Mutating a nanobody against a DUF3562 protein

The target was a DUF3562 domain-containing protein from Microbacteriaceae.

Target sequence: MDSKQEKNAVDDVVRRLEVRYADLPTGRVKSVVTECHGSLSDKPIRDFIPVLVEHAARSQLRAERDAAPFEAPHAA

Starting nanobody, numbered sequentially like the target: QVQLQESGGGLVQPGGSLRLSCAASGSISSINFMGWYRQVPGKERELVATIDDEGFTYFADSARGRFTISRGNAKNTVYLQMNNLKPEDTAVYYCWSLLLDPDLPLTWGQGTQVTVSS

This is the structural model for those sequences.
Amino acid sequence: MDSKQEKNAVDDVVRRLEVRYADLPTGRVKSVVTECHGSLSDKPIRDFIPVLVEHAARSQLRAERDAAPFEAPHAA
Amino acid sequence: QVQLQESGGGLVQPGGSLRLSCAASGSISSINFMGWYRQVPGKERELVATIDDEGFTYFADSARGRFTISRGNAKNTVYLQMNNLKPEDTAVYYCWSLLLDPDLPLTWGQGTQVTVSS
């Protein structure tokens, strides 16, 4: 997988996760995916990068939705 | 360490179906991803299908709609159901496993031949 193919596949991850997390602020899914993608820049086997990015980004976005802003979930 | 054993390959006519199996053994409790890739001699390898530890799946465009991937009850066996096979699907199919931590250790088996020919 070359770098253009990798970027296109990561863009597809953004599109899929934006559908799944449509209730998050505009740009948040892309920001998380971009961070996860950057954290894997040193890995040598690039064919797995989109799968790794989607898994990591999904985990982080789920954790953000489960966390209440500054208070326990009862605060709404 | 993880060991992988593929089975289910063979010779099939165009339009036919095959089901590949992959059994993982050894230190399997931490496997985060399992899947399949294939190698046609003289061409680049292709990641065909992936299933993760939460059940999410990924497919190459060439396999989407024709192949399905699933895990067995013990989560250490993976199946690739290949339908409507075409001659261009002829390849050695390798099962692989990947752990997320720390160096993303990748393991793959010895491969199983799939030949689609009339």

Nothing was measured in a lab; every structure and outcome here was computed.

The first variant was F33Y+Y58R+L104K, and its predicted effect was strongly negative. In the parent, F33 of CDR1 lay against target V51, L52 and H55, Y58 of CDR2 against V51, and L104 of CDR3 against K43 and L52. Each mutation added polarity at a packed site, but the variant had no reliable pose to show which mattered.

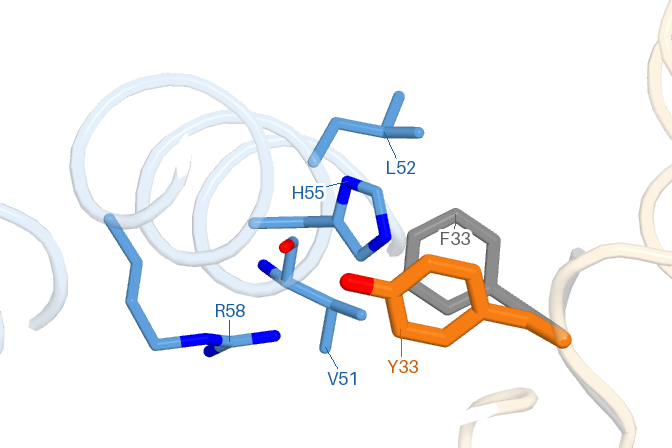
F33Y overlaid on the parent's pose near target V51, L52, H55 and R58, with the old side chain gray, the new one orange and target residues blue. These views use one predicted model apiece and draw its polar contacts as dashes; the text goes by what most predictions agree on, which may be fewer bonds.

With F56N+D103L, the modelled interaction got much weaker, and the binder could not be placed with confidence. F56 in CDR2 had rested on target R20 and R58, while D103 in CDR3 had no consistent partner. Losing the ring is a plausible cause, though it was not tested alone.

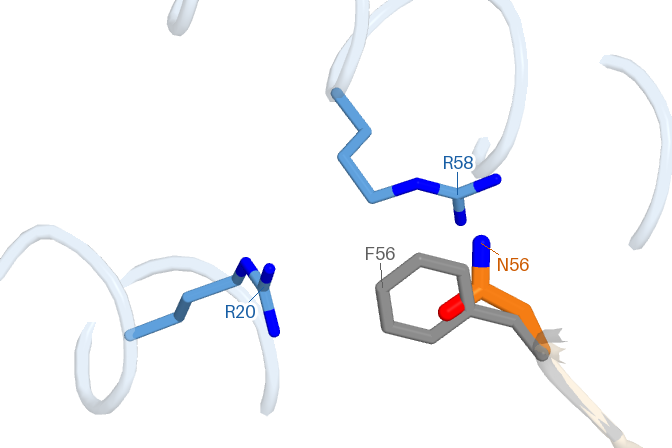
F56N overlaid on the parent's pose, with target R20 and R58.

L100S was computed to be unfavorable. This CDR3 leucine had only grazed target L52 and H55, yet serine left the pose uncertain. So light a contact does not readily explain the loss.

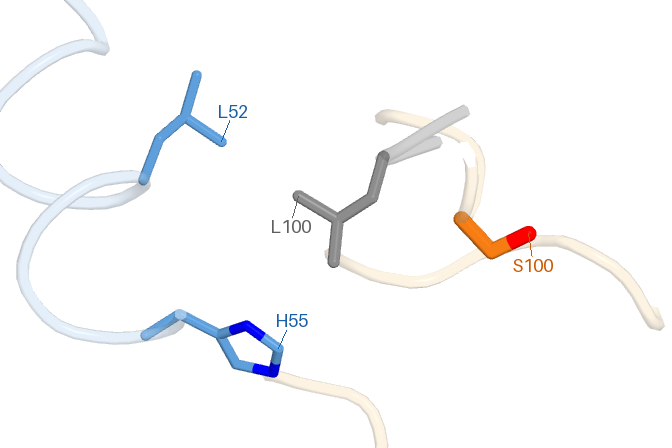
L100S with target L52 and H55.

For I31K, the predicted effect was about neutral, and the parent was kept. Neither side chain at this CDR1 position steadily reached the target, although binder F56 lost touch with target R20.

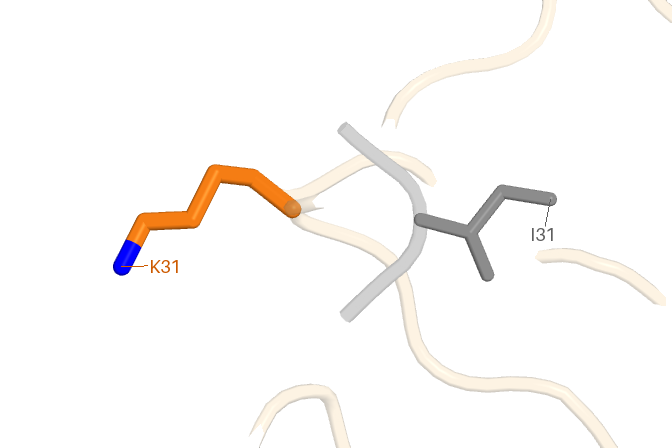
I31K, with no target residue close enough to draw.

F33N+E54Q+L106I had a sharply negative predicted effect and no dependable pose. It removed the ring lying on target V51, L52 and H55, neutralized the CDR2 glutamate that paired with target R58 and R62, and reshaped a CDR3 contact with target F48. Any of these could have contributed.

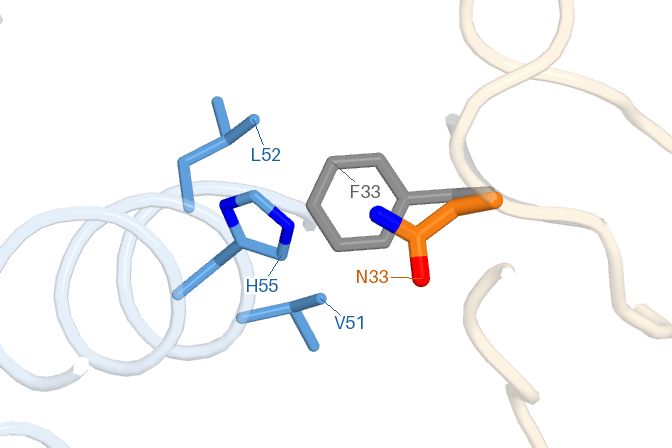
F33N overlaid on the parent's pose, with target V51, L52 and H55.

F33Q+D52Q+W96F was computed to be highly unfavorable, again leaving the placement unclear. Position 33 turned polar, and W96, the CDR3 residue against target F48, shrank. D52 in CDR2 had touched target H55 and formed a salt bridge with target R58, which neutral glutamine cannot do.

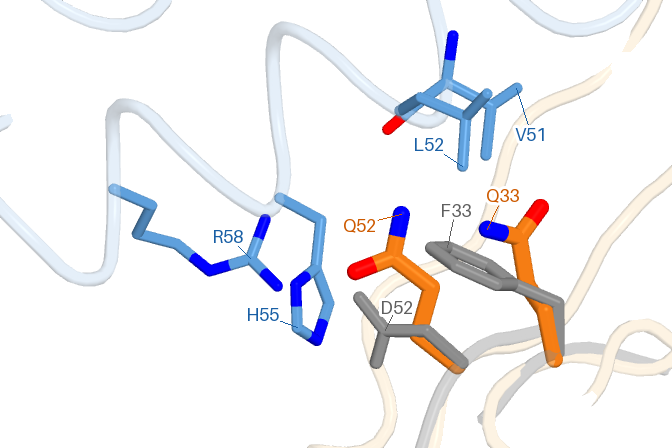
D52Q and F33Q overlaid on the parent's pose, with target V51, L52, H55 and R58.

The modelled interaction got stronger with Y58R+P105E, which became the parent. Where tyrosine had leaned on target V51, arginine formed salt bridges with target D12 and E54, despite the like charge of target R16 nearby. Binder T57 also gained a backbone hydrogen bond to R16. Position 105 in CDR3 had no steady contact before or after, so the arginine is the likelier, though unproven, source of the gain.

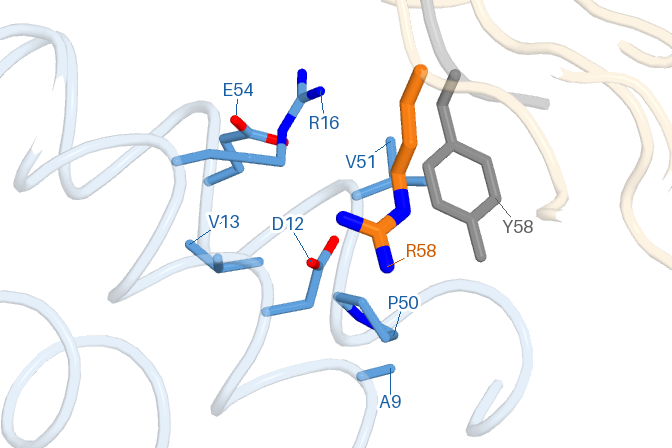
Y58R with target residues including D12, R16, V51 and E54.

E54L+L106F made the modelled interaction far weaker, with no trustworthy pose. Leucine could not keep binder E54's salt bridges to target R58 and R62, and a bulkier residue at 106 may have crowded target F48.

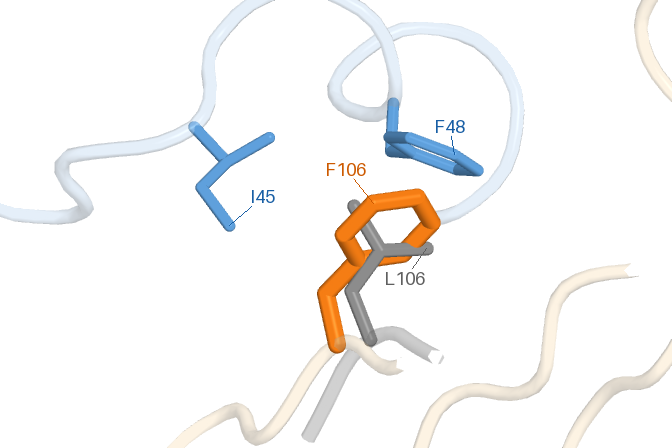
L106F with target I45 and F48.

The predicted effect of D53Q+T57D, both in CDR2, was also heavily negative. D53 had hydrogen-bonded to target H55, and T57 to target R16 through a backbone bond. With the new pose unresolved, the fate of those bonds was unknown.

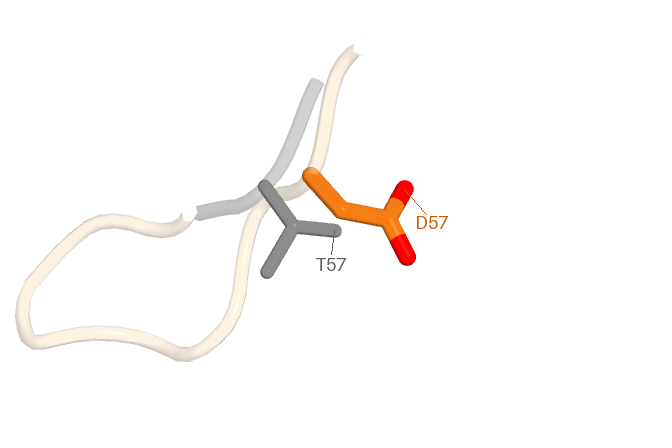
T57D, with no target residue close enough to draw.

F33G was computed to be very unfavorable, and no convincing pose emerged. Glycine left no side chain to cover target V51, L52 and H55, and may have loosened CDR1. This single mutation suggested that position 33 needed some bulk.

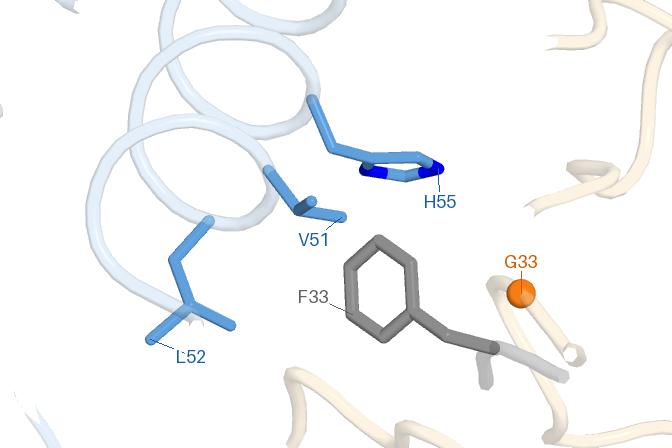
F33G with target V51, L52 and H55.

I31K+F33I+L98I had a positive predicted effect and was carried forward. I33 kept target V51 and H55 but let go of L52, so an aromatic ring was evidently dispensable. In CDR3, position 98 shifted from target I45 and L52 to F48 and L52, while K31 still had no steady partner.

Elsewhere, binder R58, L100 and L106 settled against target R16, H55 and I45, respectively. Binder L47 left target F48, and the T57 hydrogen bond and the salt bridge to target D12 disappeared. The isoleucines may have improved the fit, but neither was tested alone.

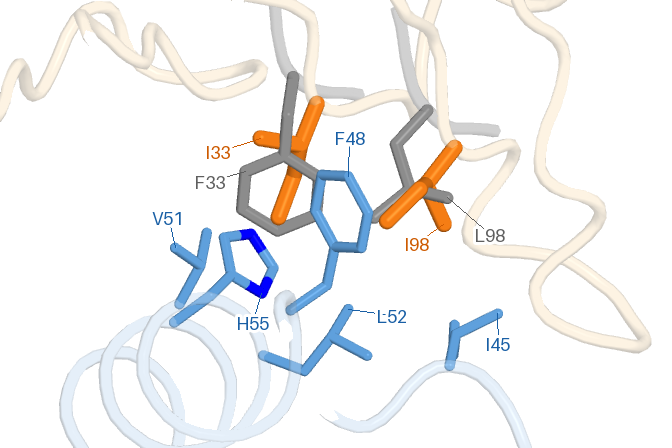
F33I and L98I with target I45, F48, V51, L52 and H55.

With L104R, the modelled interaction weakened greatly. Arginine still touched target L52 but lost the leucine's contact with K43, and binder L47's return to target F48 did not compensate. A positive charge beside a target lysine was probably a poor match.

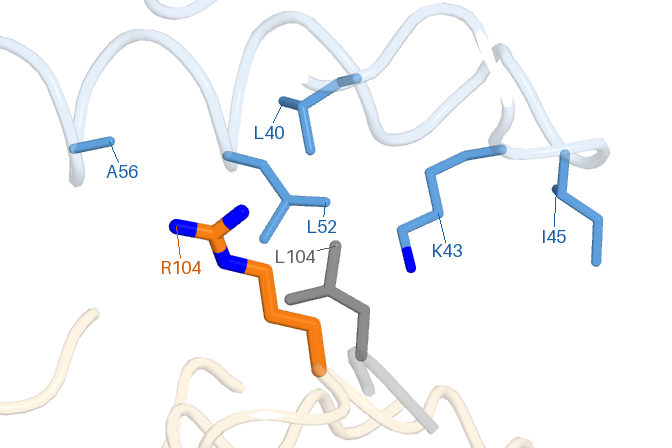
L104R with target residues including K43, I45 and L52.

R58Y+I98L+L99A was computed to be unfavorable. Tyrosine still lay against target R16 but gave up the salt bridge to target E54. L98 retained target F48 and L52, position 99 had no steady contact either way, and binder L106 slipped off target I45. The result fit a useful role for binder R58 without isolating it.

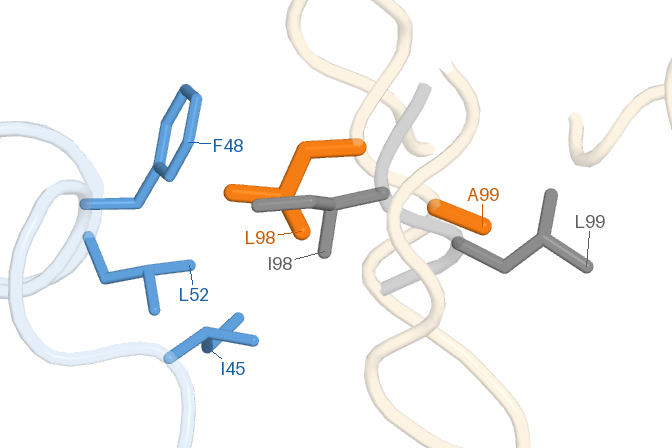
I98L and L99A with target I45, F48 and L52.

For D53R+F56N+L106D, the predicted effect was severely negative and the pose indeterminate. The mutations replaced the aspartate bonded to target H55, removed the ring on target E54 and R58, and put a charge where leucine had met target I45 and F48. Burying an aspartate against such greasy residues is usually costly.

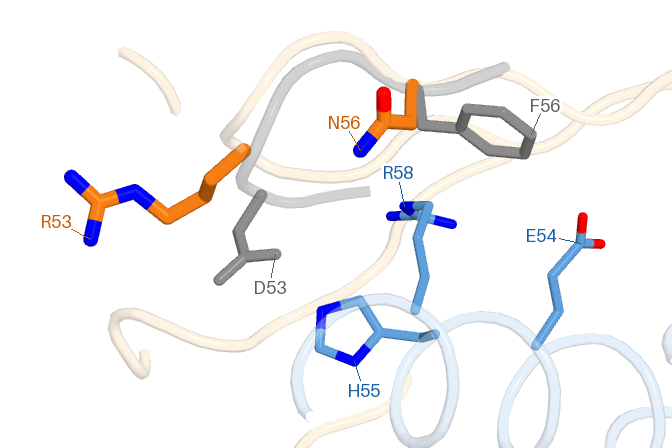
F56N and D53R overlaid on the parent's pose, with target E54, H55 and R58.

T50W strengthened the modelled interaction and became the parent. In CDR2, threonine had touched only target V51, whereas tryptophan reached target E54 too, probably filling spare room along the helix. Binder D52 traded its salt bridge with target R58 for a hydrogen bond to H55, and binder D103 paired with target K43. Framework Y37 lost its hydrogen bond and packing with target D47.

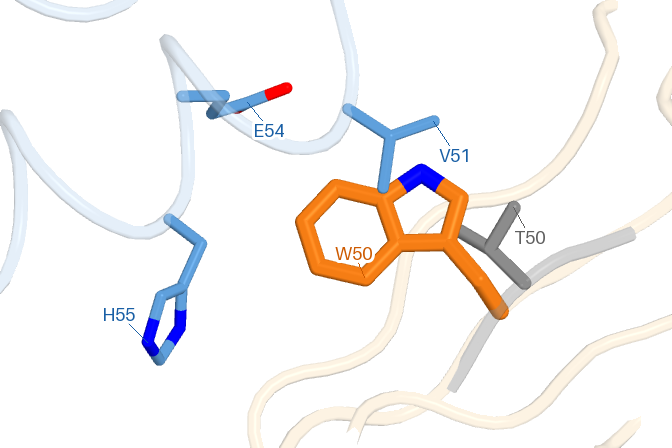
T50W with target V51, E54 and H55.

D53K+L106I had a negative predicted effect. D53 had only brushed target H55, lysine found no steady partner, and I106 kept target I45 and F48. Binder Y37 gained contact with target D47, and binder L47 and W96 with V51, but the salt bridge from D103 to target K43 vanished. That loss, or added positive charge near the target's arginines, might explain the result.

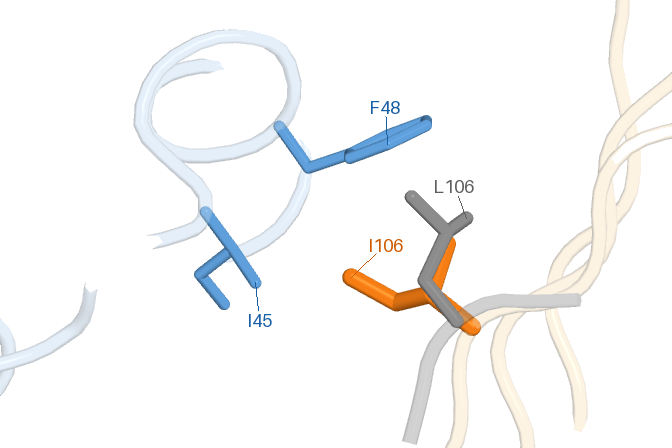
L106I with target I45 and F48.

E54I+F56W+L100N was computed to be strongly unfavorable. I54 lost the salt bridge to target R62, W56 lost the phenylalanine's hold on target E54 and R58, and N100 only skimmed H55. Binder W96 picked up target V51, but D103 parted from target K43. With so much lost together, no single mutation could be blamed.

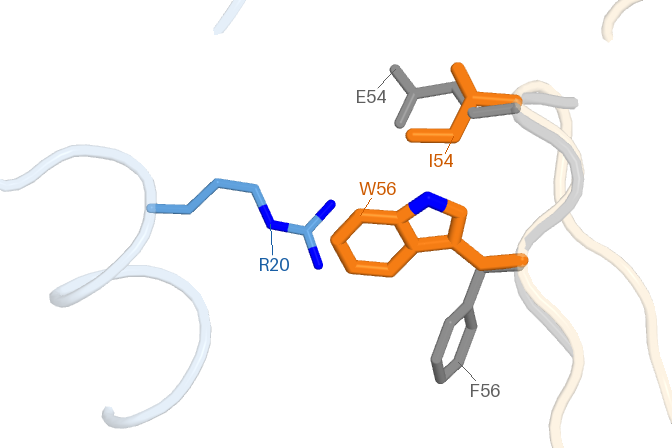
F56W and E54I with target R20, the parent overlaid on the variant's pose.

The best design overall was the T50W variant, which carried I31K+F33I+T50W+Y58R+L98I+P105E. Its modelled interaction was far stronger than the starting nanobody's, and its interface was predicted with confidence.

Final sequence: QVQLQESGGGLVQPGGSLRLSCAASGSISSKNIMGWYRQVPGKERELVAWIDDEGFTRFADSARGRFTISRGNAKNTVYLQMNNLKPEDTAVYYCWSILLDPDLELTWGQGTQVTVSS

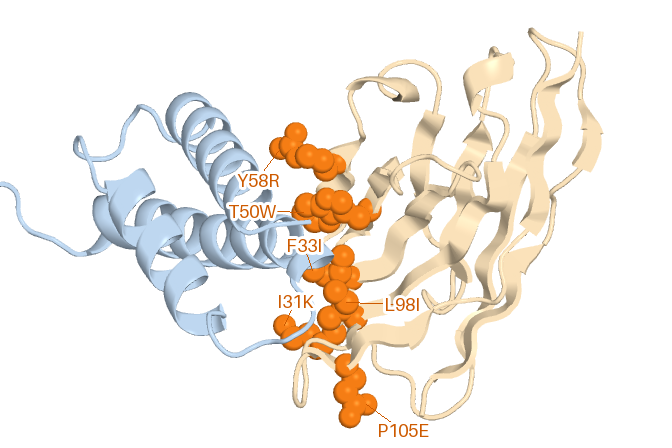
The final complex, with the target pale blue, the binder pale orange and side chains that differ from the start as orange spheres.

The predictions favored hydrophobic cover for the target's I45, F48, V51, L52 and H55. On the binder, that meant a nonpolar residue such as isoleucine at 33, tryptophan at 50, and aliphatic side chains at 98, 100, 104 and 106, with Y37, W96 and W108 gathered around target F48.

Around that patch, they favored complementary charges: binder R45 with target D47, binder E54 with target R62, binder R58 with target E54, and binder D103 with target K43. Binder D52 supplied a hydrogen bond to target H55, and F56 lay across target E54 and R58.

The clearest things to avoid, each predicted from a single mutation, were glycine at binder position 33, serine at 100 and arginine at 104. Variants that removed the acids at 52 to 54, replaced F56 or made position 33 polar also fared poorly in the predictions, though always alongside other mutations.